# Tuning a minibinder against a LexA DNA-binding domain

The surface this binder covers is part helix and part loop. The target's helices contribute arginine and lysine, along with some small polar residues, while its loops add a phenylalanine and more basic side chains. The target is a LexA repressor DNA-binding domain-containing protein from Lederbergia galactosidilytica, and the minibinder is a 73-residue chain with two helices.

Target sequence: MNRSNQGAFKTRNLSWRQKEIILAIKEYVEDNGYPPSYRELTNLVGLKSVSTLAGHLDRLKAKGYVSFMPGLPRTLSLNKEINVE

Starting binder: PPSPLEIIRQQIAQLNALDDRIVAEYKAKIAQLRARGASPEEIARIEAQGNRELNIVDNKLDRLLELEDEVQQ

Predicted structure:
């Protein structure tokens, strides 16, 4: 069901920070009906820098968990359900 | 000389490139094994090996991203 183009490695582990980012996106979309901006998401997860958030999103995209259109606001979407154990 | 932030960002870029190379290498190995009719168990072993290598890279990237944030103003 939740297969990605990274199918051979879809069990790749998320860092604690990356799990928190996914949960923040999910909650923001549930509350607002649209995805957060990078700045809003940076603040929600307690990072100082949008650059660091962007780096984590690049990692999440490489792992197949998120998609986004570079340079376009509010295009972030979740590709997989996450377990937060 | 490059700043600490520039060094951290260079290291992140290098590790992201390494991650891409490892993924491509293991995908090619798995495609070759599937073409030869390898068992699901053999393919799972190679996937597990690739995941172990990628976990090492992921751990380094996670630490560098936290460090990048700490040195930002």
């Amino acid at each position: 069901m939740n297969r990605s183009n990274q199918g051979a490695f879809k069990t790749r582990n998320l860092s604690w920070r990356q799990k928190e980012i996914i949960l923040a996106i999910k909650e923001y979309v549930e509350d607002n009906g649209y995805p957060p901006s990078y700045r809003e998401l940076t603040n929600l997860v307690g990072l100082k820098s949008v650059s660091t958030l962007a780096g984590h999103l690049d990692r999440l995209k490489a792992k197949g968990y998120v998609s986004f259109m570079p340079g376009l606001p509010r295009t972030l979407s979740l590709n997989k359900e996450i377990n937060v154990e | 000389p490059p700043s600490p932030l520039e060094i951290i960002r260079q290291q992140i870029a290098q590790l992201n490139a390494l991650d891409d190379r490892i993924v491509a290498e293991y995908k090619a190995k798995i495609a070759q094994l599937r073409a030869r009719g390898a068992s699901p168990e053999e393919i799972a072993r190679i996937e597990a090996q690739g995941n172990r290598e990628l976990n090492i890279v992921d751990n380094k990237l996670d630490r560098l991203l936290e460090l990048e944030d700490e040195v930002q103003q």

The structures here are computed, not measured, so every effect on binding is a prediction too.

The binder's second helix makes most of the starting contacts, running from the target's F9, past R12 and R59, to the loop around K48. The first helix joins in at F9, R12, S51 and R59. All mutations are in the binder, and each variant is built on and compared with the best design so far.

## 1. N55F and E66D

If N55F and E66D go in together, predicted binding gets far worse. On the second helix, N55 only grazes the target's N13, whereas F55 packs against S15. D66 keeps the salt bridge to the target's R17 and adds a hydrogen bond to H56. Nearby, the binder's D62 rearranges its contacts, while its R9 and D19 lose their links to the target's S51 and R59. Neither mutation can be singled out.

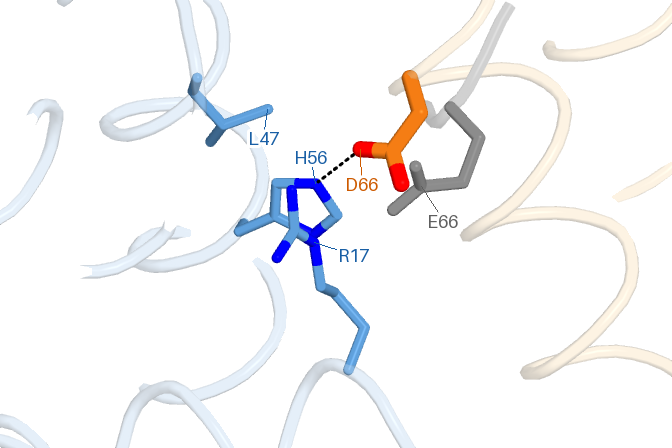
E66D with the target's R17, L47 and H56; in close-ups the old side chain is gray, the new one orange and the target's residues blue. These views use one predicted model apiece and draw its polar contacts as dashes; the text follows the consensus of the predictions, so the two can differ.

## 2. D58E

Here's the deal with D58E: it is predicted to bind far worse. D58, midway along the second helix, forms salt bridges with the target's R12 and R59. Glutamate keeps R59 and pairs with K63, but lets go of R12. The charge is unchanged, so the extra carbon probably carries the carboxylate past the spot where it can engage both arginines.

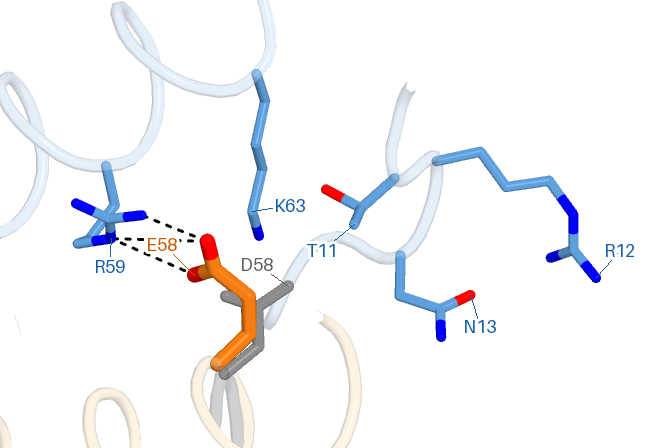
D58E with the target's R12, R59 and K63.

## 3. Y26W and E70Y

The predicted effect of Y26W with E70Y is about neutral. On the first helix, tryptophan packs against the target's F9 just as tyrosine does. Near the end of the second, position 70 only brushes the target's K48 as either residue. The larger ring brings no evident advantage, and the starting design stays.

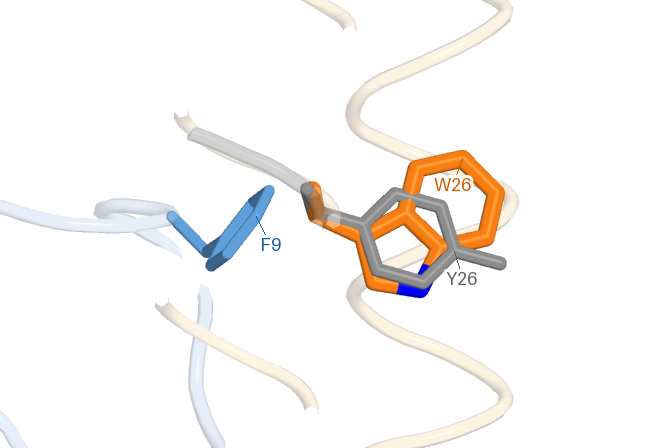
Y26W with the target's F9.

## 4. L65K

L65K, placed in the best design so far, sharply weakens predicted binding. L65 lies against the target's G55 and H56, where glycine's lack of a side chain leaves room for a nonpolar group. With lysine, the binder has no reliable modeled position. Burying a charge in this close fit is a likely cause.

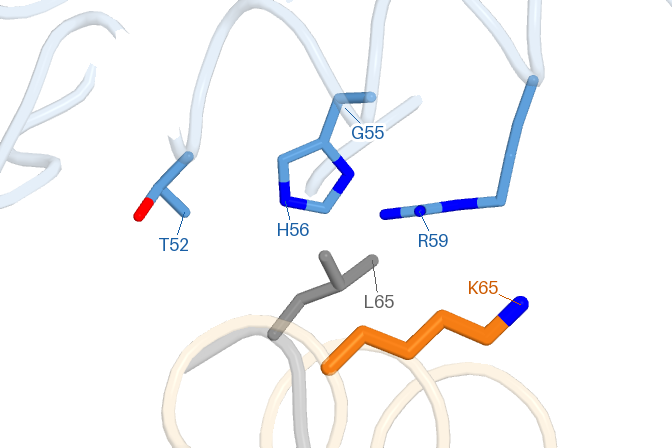
L65K with the target's T52, G55, H56 and R59.

## 5. L61D and E66D

Introduce L61D and E66D, and the forecast is much weaker binding. L61 packs against the target's R59, and aspartate keeps that contact while adding a salt bridge. D66, however, now falls short of a salt bridge with the target's R17. Losing that pairing, losing leucine's nonpolar surface, or both could outweigh the new attraction.

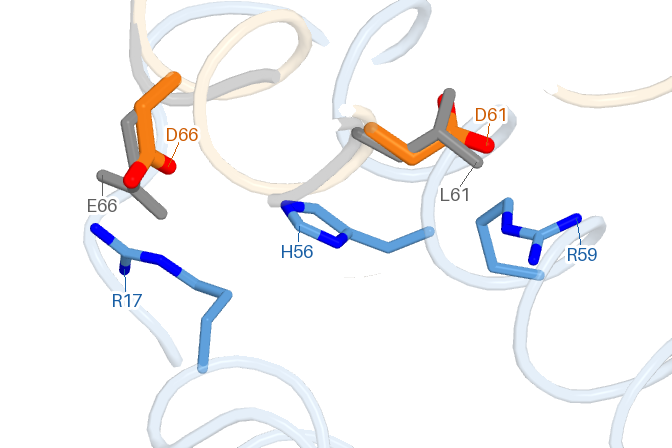
E66D and L61D with the target's R17, H56 and R59.

## 6. E47V and L61E

The variant with E47V and L61E comes out far weaker in the predictions. E47, early in the second helix, hardly reaches the target's F9, while valine packs on A8. E61 packs on the target's R59 and forms a salt bridge with it, and the binder's Q72 stops packing on S49. These modest changes don't explain so large a drop, though an acid at 61 again accompanies one.

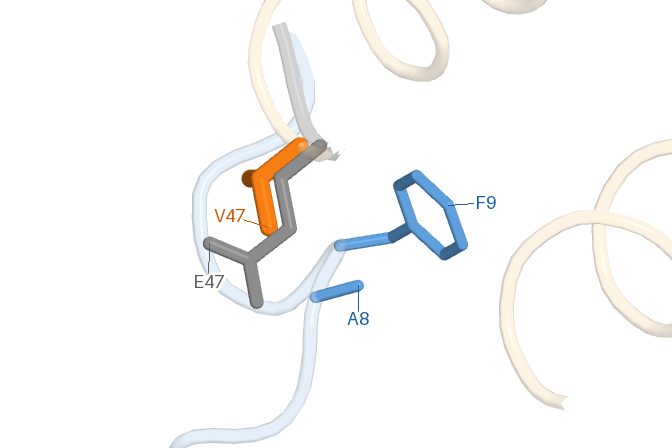
E47V with the target's A8 and F9.

## 7. N16E and L61E

For N16E with L61E, the computed effect on binding is strongly unfavorable. Both original residues meet the target's R59, N16 through a hydrogen bond from the first helix and L61 through packing. The variant yields no trustworthy complex. With the binder's D19 and D58 already serving that arginine, further acids may simply crowd like charges together.

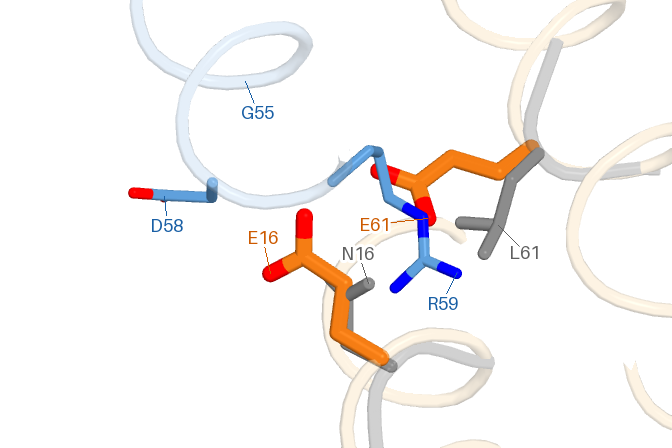
N16E and L61E laid onto the earlier design's pose, with the target's G55, D58 and R59.

## 8. E66K and E68I

Adding E66K and E68I shifts predicted binding downward. Lysine gives up the salt bridge to the target's R17 and finds no stable partner. Isoleucine cannot make E68's hydrogen bonds to the target's S51 and T52. The binder's N51 picks up a hydrogen bond to the backbone of the target's A8, which apparently doesn't compensate.

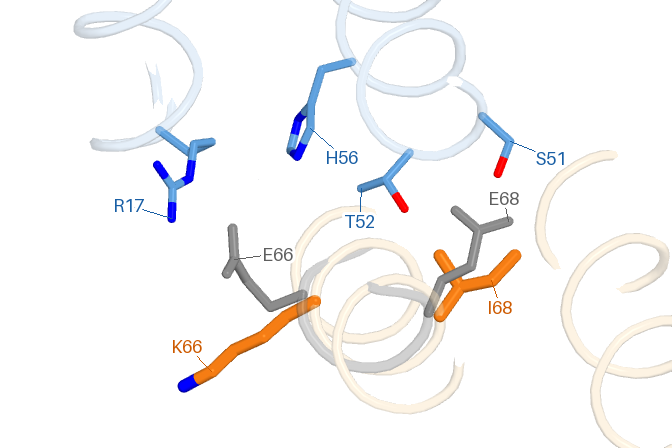
E66K and E68I with the target's R17, S51, T52 and H56.

## 9. D19Y

With D19Y, the modeled verdict is weaker binding. From the first helix, D19 forms salt bridges with the target's R12 and R59. Tyrosine instead packs on R59 and A62. Ring packing seems a poor trade for a negative charge beside these arginines.

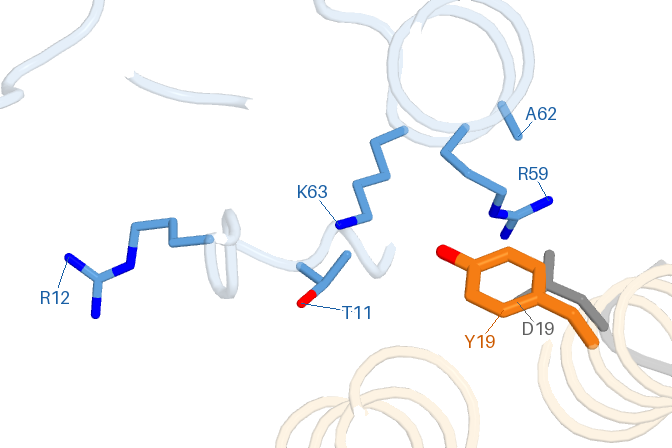
D19Y with the target's R12, R59 and A62.

## 10. D19Q and D69E

Take D19Q and D69E together: the binder is expected to hold on far less well. Q19 still reaches the target's R12 and R59, but through neutral hydrogen bonds. D69 nestles against the target's L47, K48 and T52 and hydrogen bonds to the backbone of K48 and S49. The longer glutamate keeps most of this but loses S49, and the binder's E68 loses its bond to T52. Either mutation could contribute.

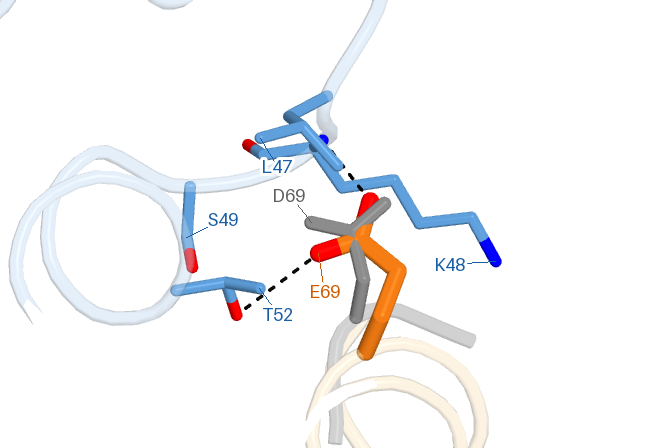
D69E with the target's L47, K48, S49 and T52.

## 11. L65D

The predicted effect of L65D is severely unfavorable. Leucine's packing on the target's G55 and H56 gives way to a complex that can't be modeled with confidence. Both signs of charge have now fared badly here, which suggests that this patch needs nonpolar cover despite its basic surroundings.

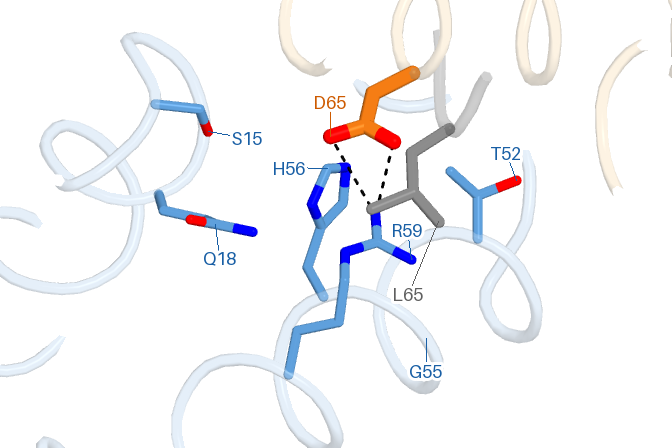
L65D with the target's G55, H56 and R59.

## 12. D19S and E68D

D19S and E68D, made together, lower predicted binding. Serine replaces the salt bridges at 19 with a hydrogen bond to the target's R12. Aspartate at 68 seems too short for glutamate's hydrogen bonds to the target's S51 and T52. The binder's N55 and L65 gain contacts with N13 and R59 respectively, but the design still falls behind.

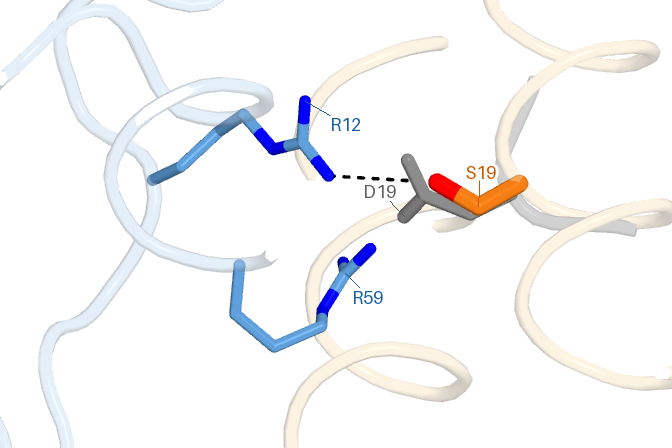
D19S with the target's R12 and R59.

## 13. N55R

If N55R is introduced, predicted binding improves. Like asparagine, arginine only skims the target's N13, so direct contacts don't explain the gain. Arginine does favor helices more than asparagine and might steady the second helix, but that is conjecture. N55R is carried forward in the new best design so far.

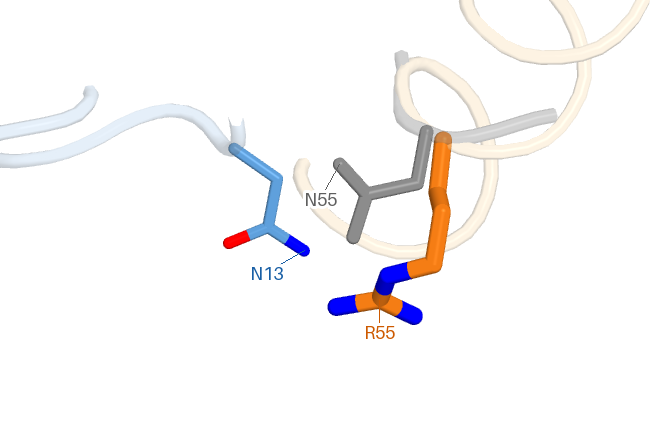
N55R with the target's N13.

## 14. E47F and D58E

Here's how E47F with D58E fares: predicted binding is far worse. In the N55R design, E47 grazes the target's A8 and F9, and D58 forms salt bridges with R12, R59 and K63. The variant has no dependable pose. D58E was very costly alone, so this says little about phenylalanine at 47.

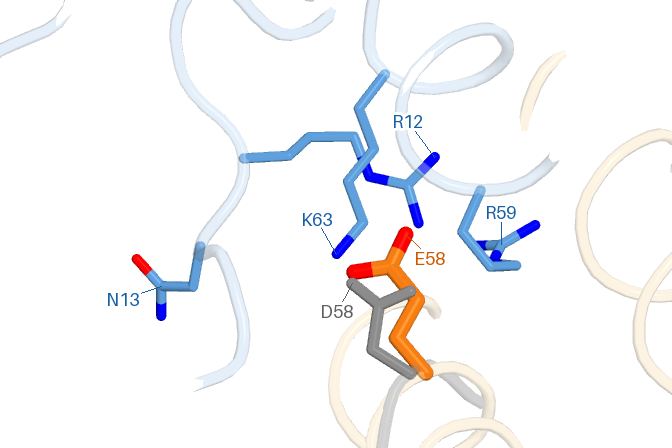
D58E laid onto the earlier design's pose, with the target's R12, R59 and K63.

## 15. E66V

The computed effect of E66V is unfavorable. Glutamate's salt bridge to the target's R17 disappears, and valine makes no lasting contact in its place. With no second mutation involved, this is the clearest evidence that the pairing helps.

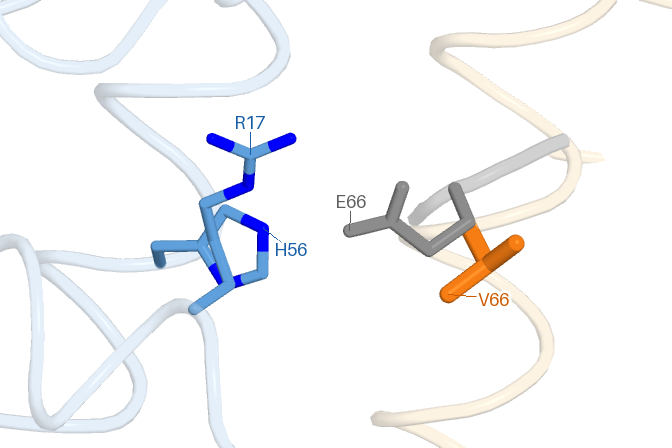
E66V with the target's R17 and H56.

## 16. D19N and K27L

Putting D19N and K27L into the best design so far weakens predicted binding. Asparagine has nearly aspartate's shape, but turns the salt bridges with the target's R12 and R59 into hydrogen bonds. On the same helix, position 27 moves from packing on the target's A8 to packing on Q6 and F9. The lost charge fits the other results at 19, though K27L may share the cost.

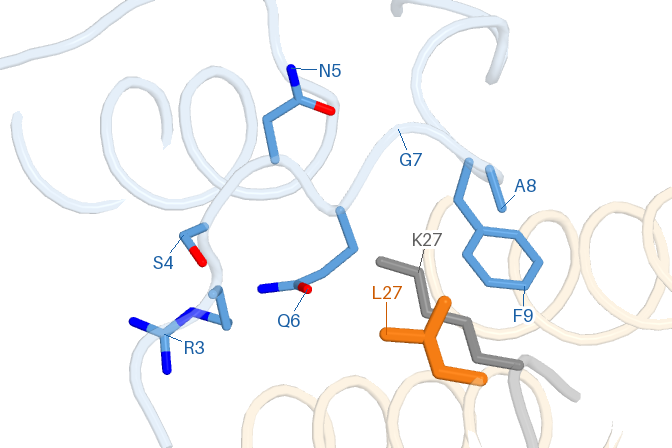
K27L with the target's Q6, A8 and F9.

## 17. L54I

Swap in L54I, and the prediction is weaker binding. Both residues pack on the target's F9 and R12, but the binder's D58, one turn along, loses its salt bridge to K63. Isoleucine branches closer to the backbone and may nudge the local fit out of place.

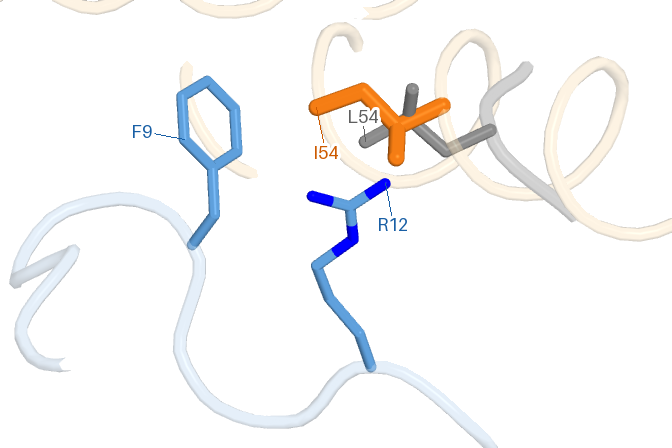
L54I with the target's F9 and R12.

## 18. N51Q and L65M

As for N51Q with L65M, this variant is predicted to bind better. Q51 keeps the packing on the target's F9 and reaches the backbone of T11 with a hydrogen bond. Methionine, nonpolar and flexible, covers the target's G55 and H56 and extends to R59.

The binder's D62 gains a salt bridge to R59 and its Q72 a hydrogen bond to T52. Meanwhile its N16 and D19 lose their bonds to R59, and E68 its bond to S51. Extra reach may help at either mutated site, but the credit can't be divided. Both mutations join N55R in the best design so far.

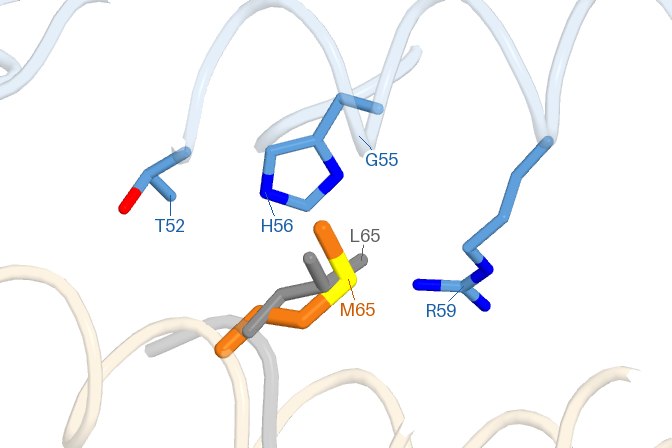
L65M with the target's T52, G55, H56 and R59.

## 19. N16F

The predicted effect of N16F on binding is unfavorable. N16 now hardly meets the target's R59, and phenylalanine packs against it. Several hydrogen bonds appear elsewhere, while the binder's E68 loses its bond to T52. The contacts give no clear reason for the decline, and N16 stays.

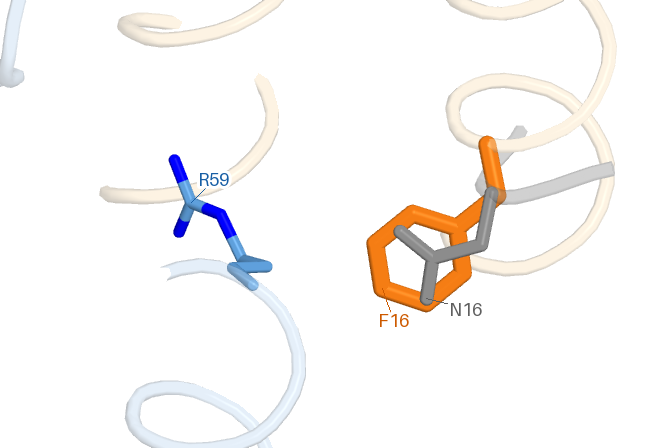
N16F with the target's R59.

## The final design

The best design overall is variant 18, carrying N51Q, N55R and L65M. It is predicted to bind far better than the start, with a confidently modeled interface.

Final binder: PPSPLEIIRQQIAQLNALDDRIVAEYKAKIAQLRARGASPEEIARIEAQGQRELRIVDNKLDRLMELEDEVQQ

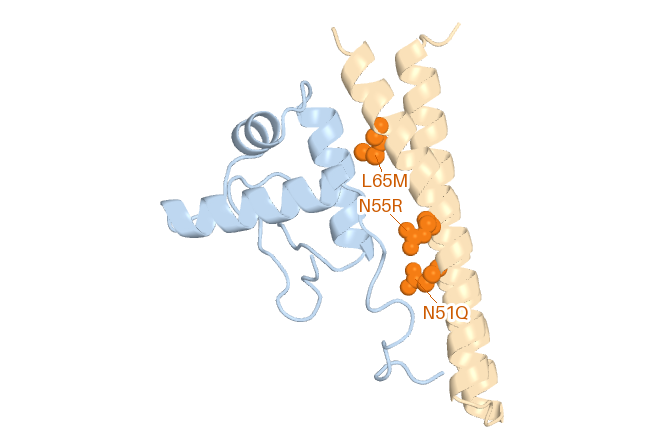
The final complex, with the target pale blue, the binder pale orange and the side chains that differ from the start as orange spheres.

## What this target wants

The predictions favor precisely placed acids on the binder. Aspartate at 58 meets the target's R12, R59 and K63, aspartate at 19 meets R12, and glutamate at 66 meets R17, while D62 adds support at R59. Toward the binder's end, E68, D69 and Q72 hydrogen bond to the target's stretch from K48 to T52.

Between the charges, they favor nonpolar packing: methionine or leucine at 65 over the target's G55 and H56, leucine at 61 against R59, and leucine at 54 against F9 and R12. An aromatic ring at 26 also rests on F9. Arginine at 55 helps for reasons the contacts leave open, and glutamine at 51 is favored alongside methionine at 65.

The predictions argue against a charge at 65, removing the acid at 19 or 66, lengthening D58, isoleucine at 54 and phenylalanine at 16. Acids at 61, shorter or nonpolar residues at 68 and glutamate at 69 also look risky, though they were tested only alongside other mutations. On this basic surface, where a negative charge sits appears to matter more than how much of it the binder carries.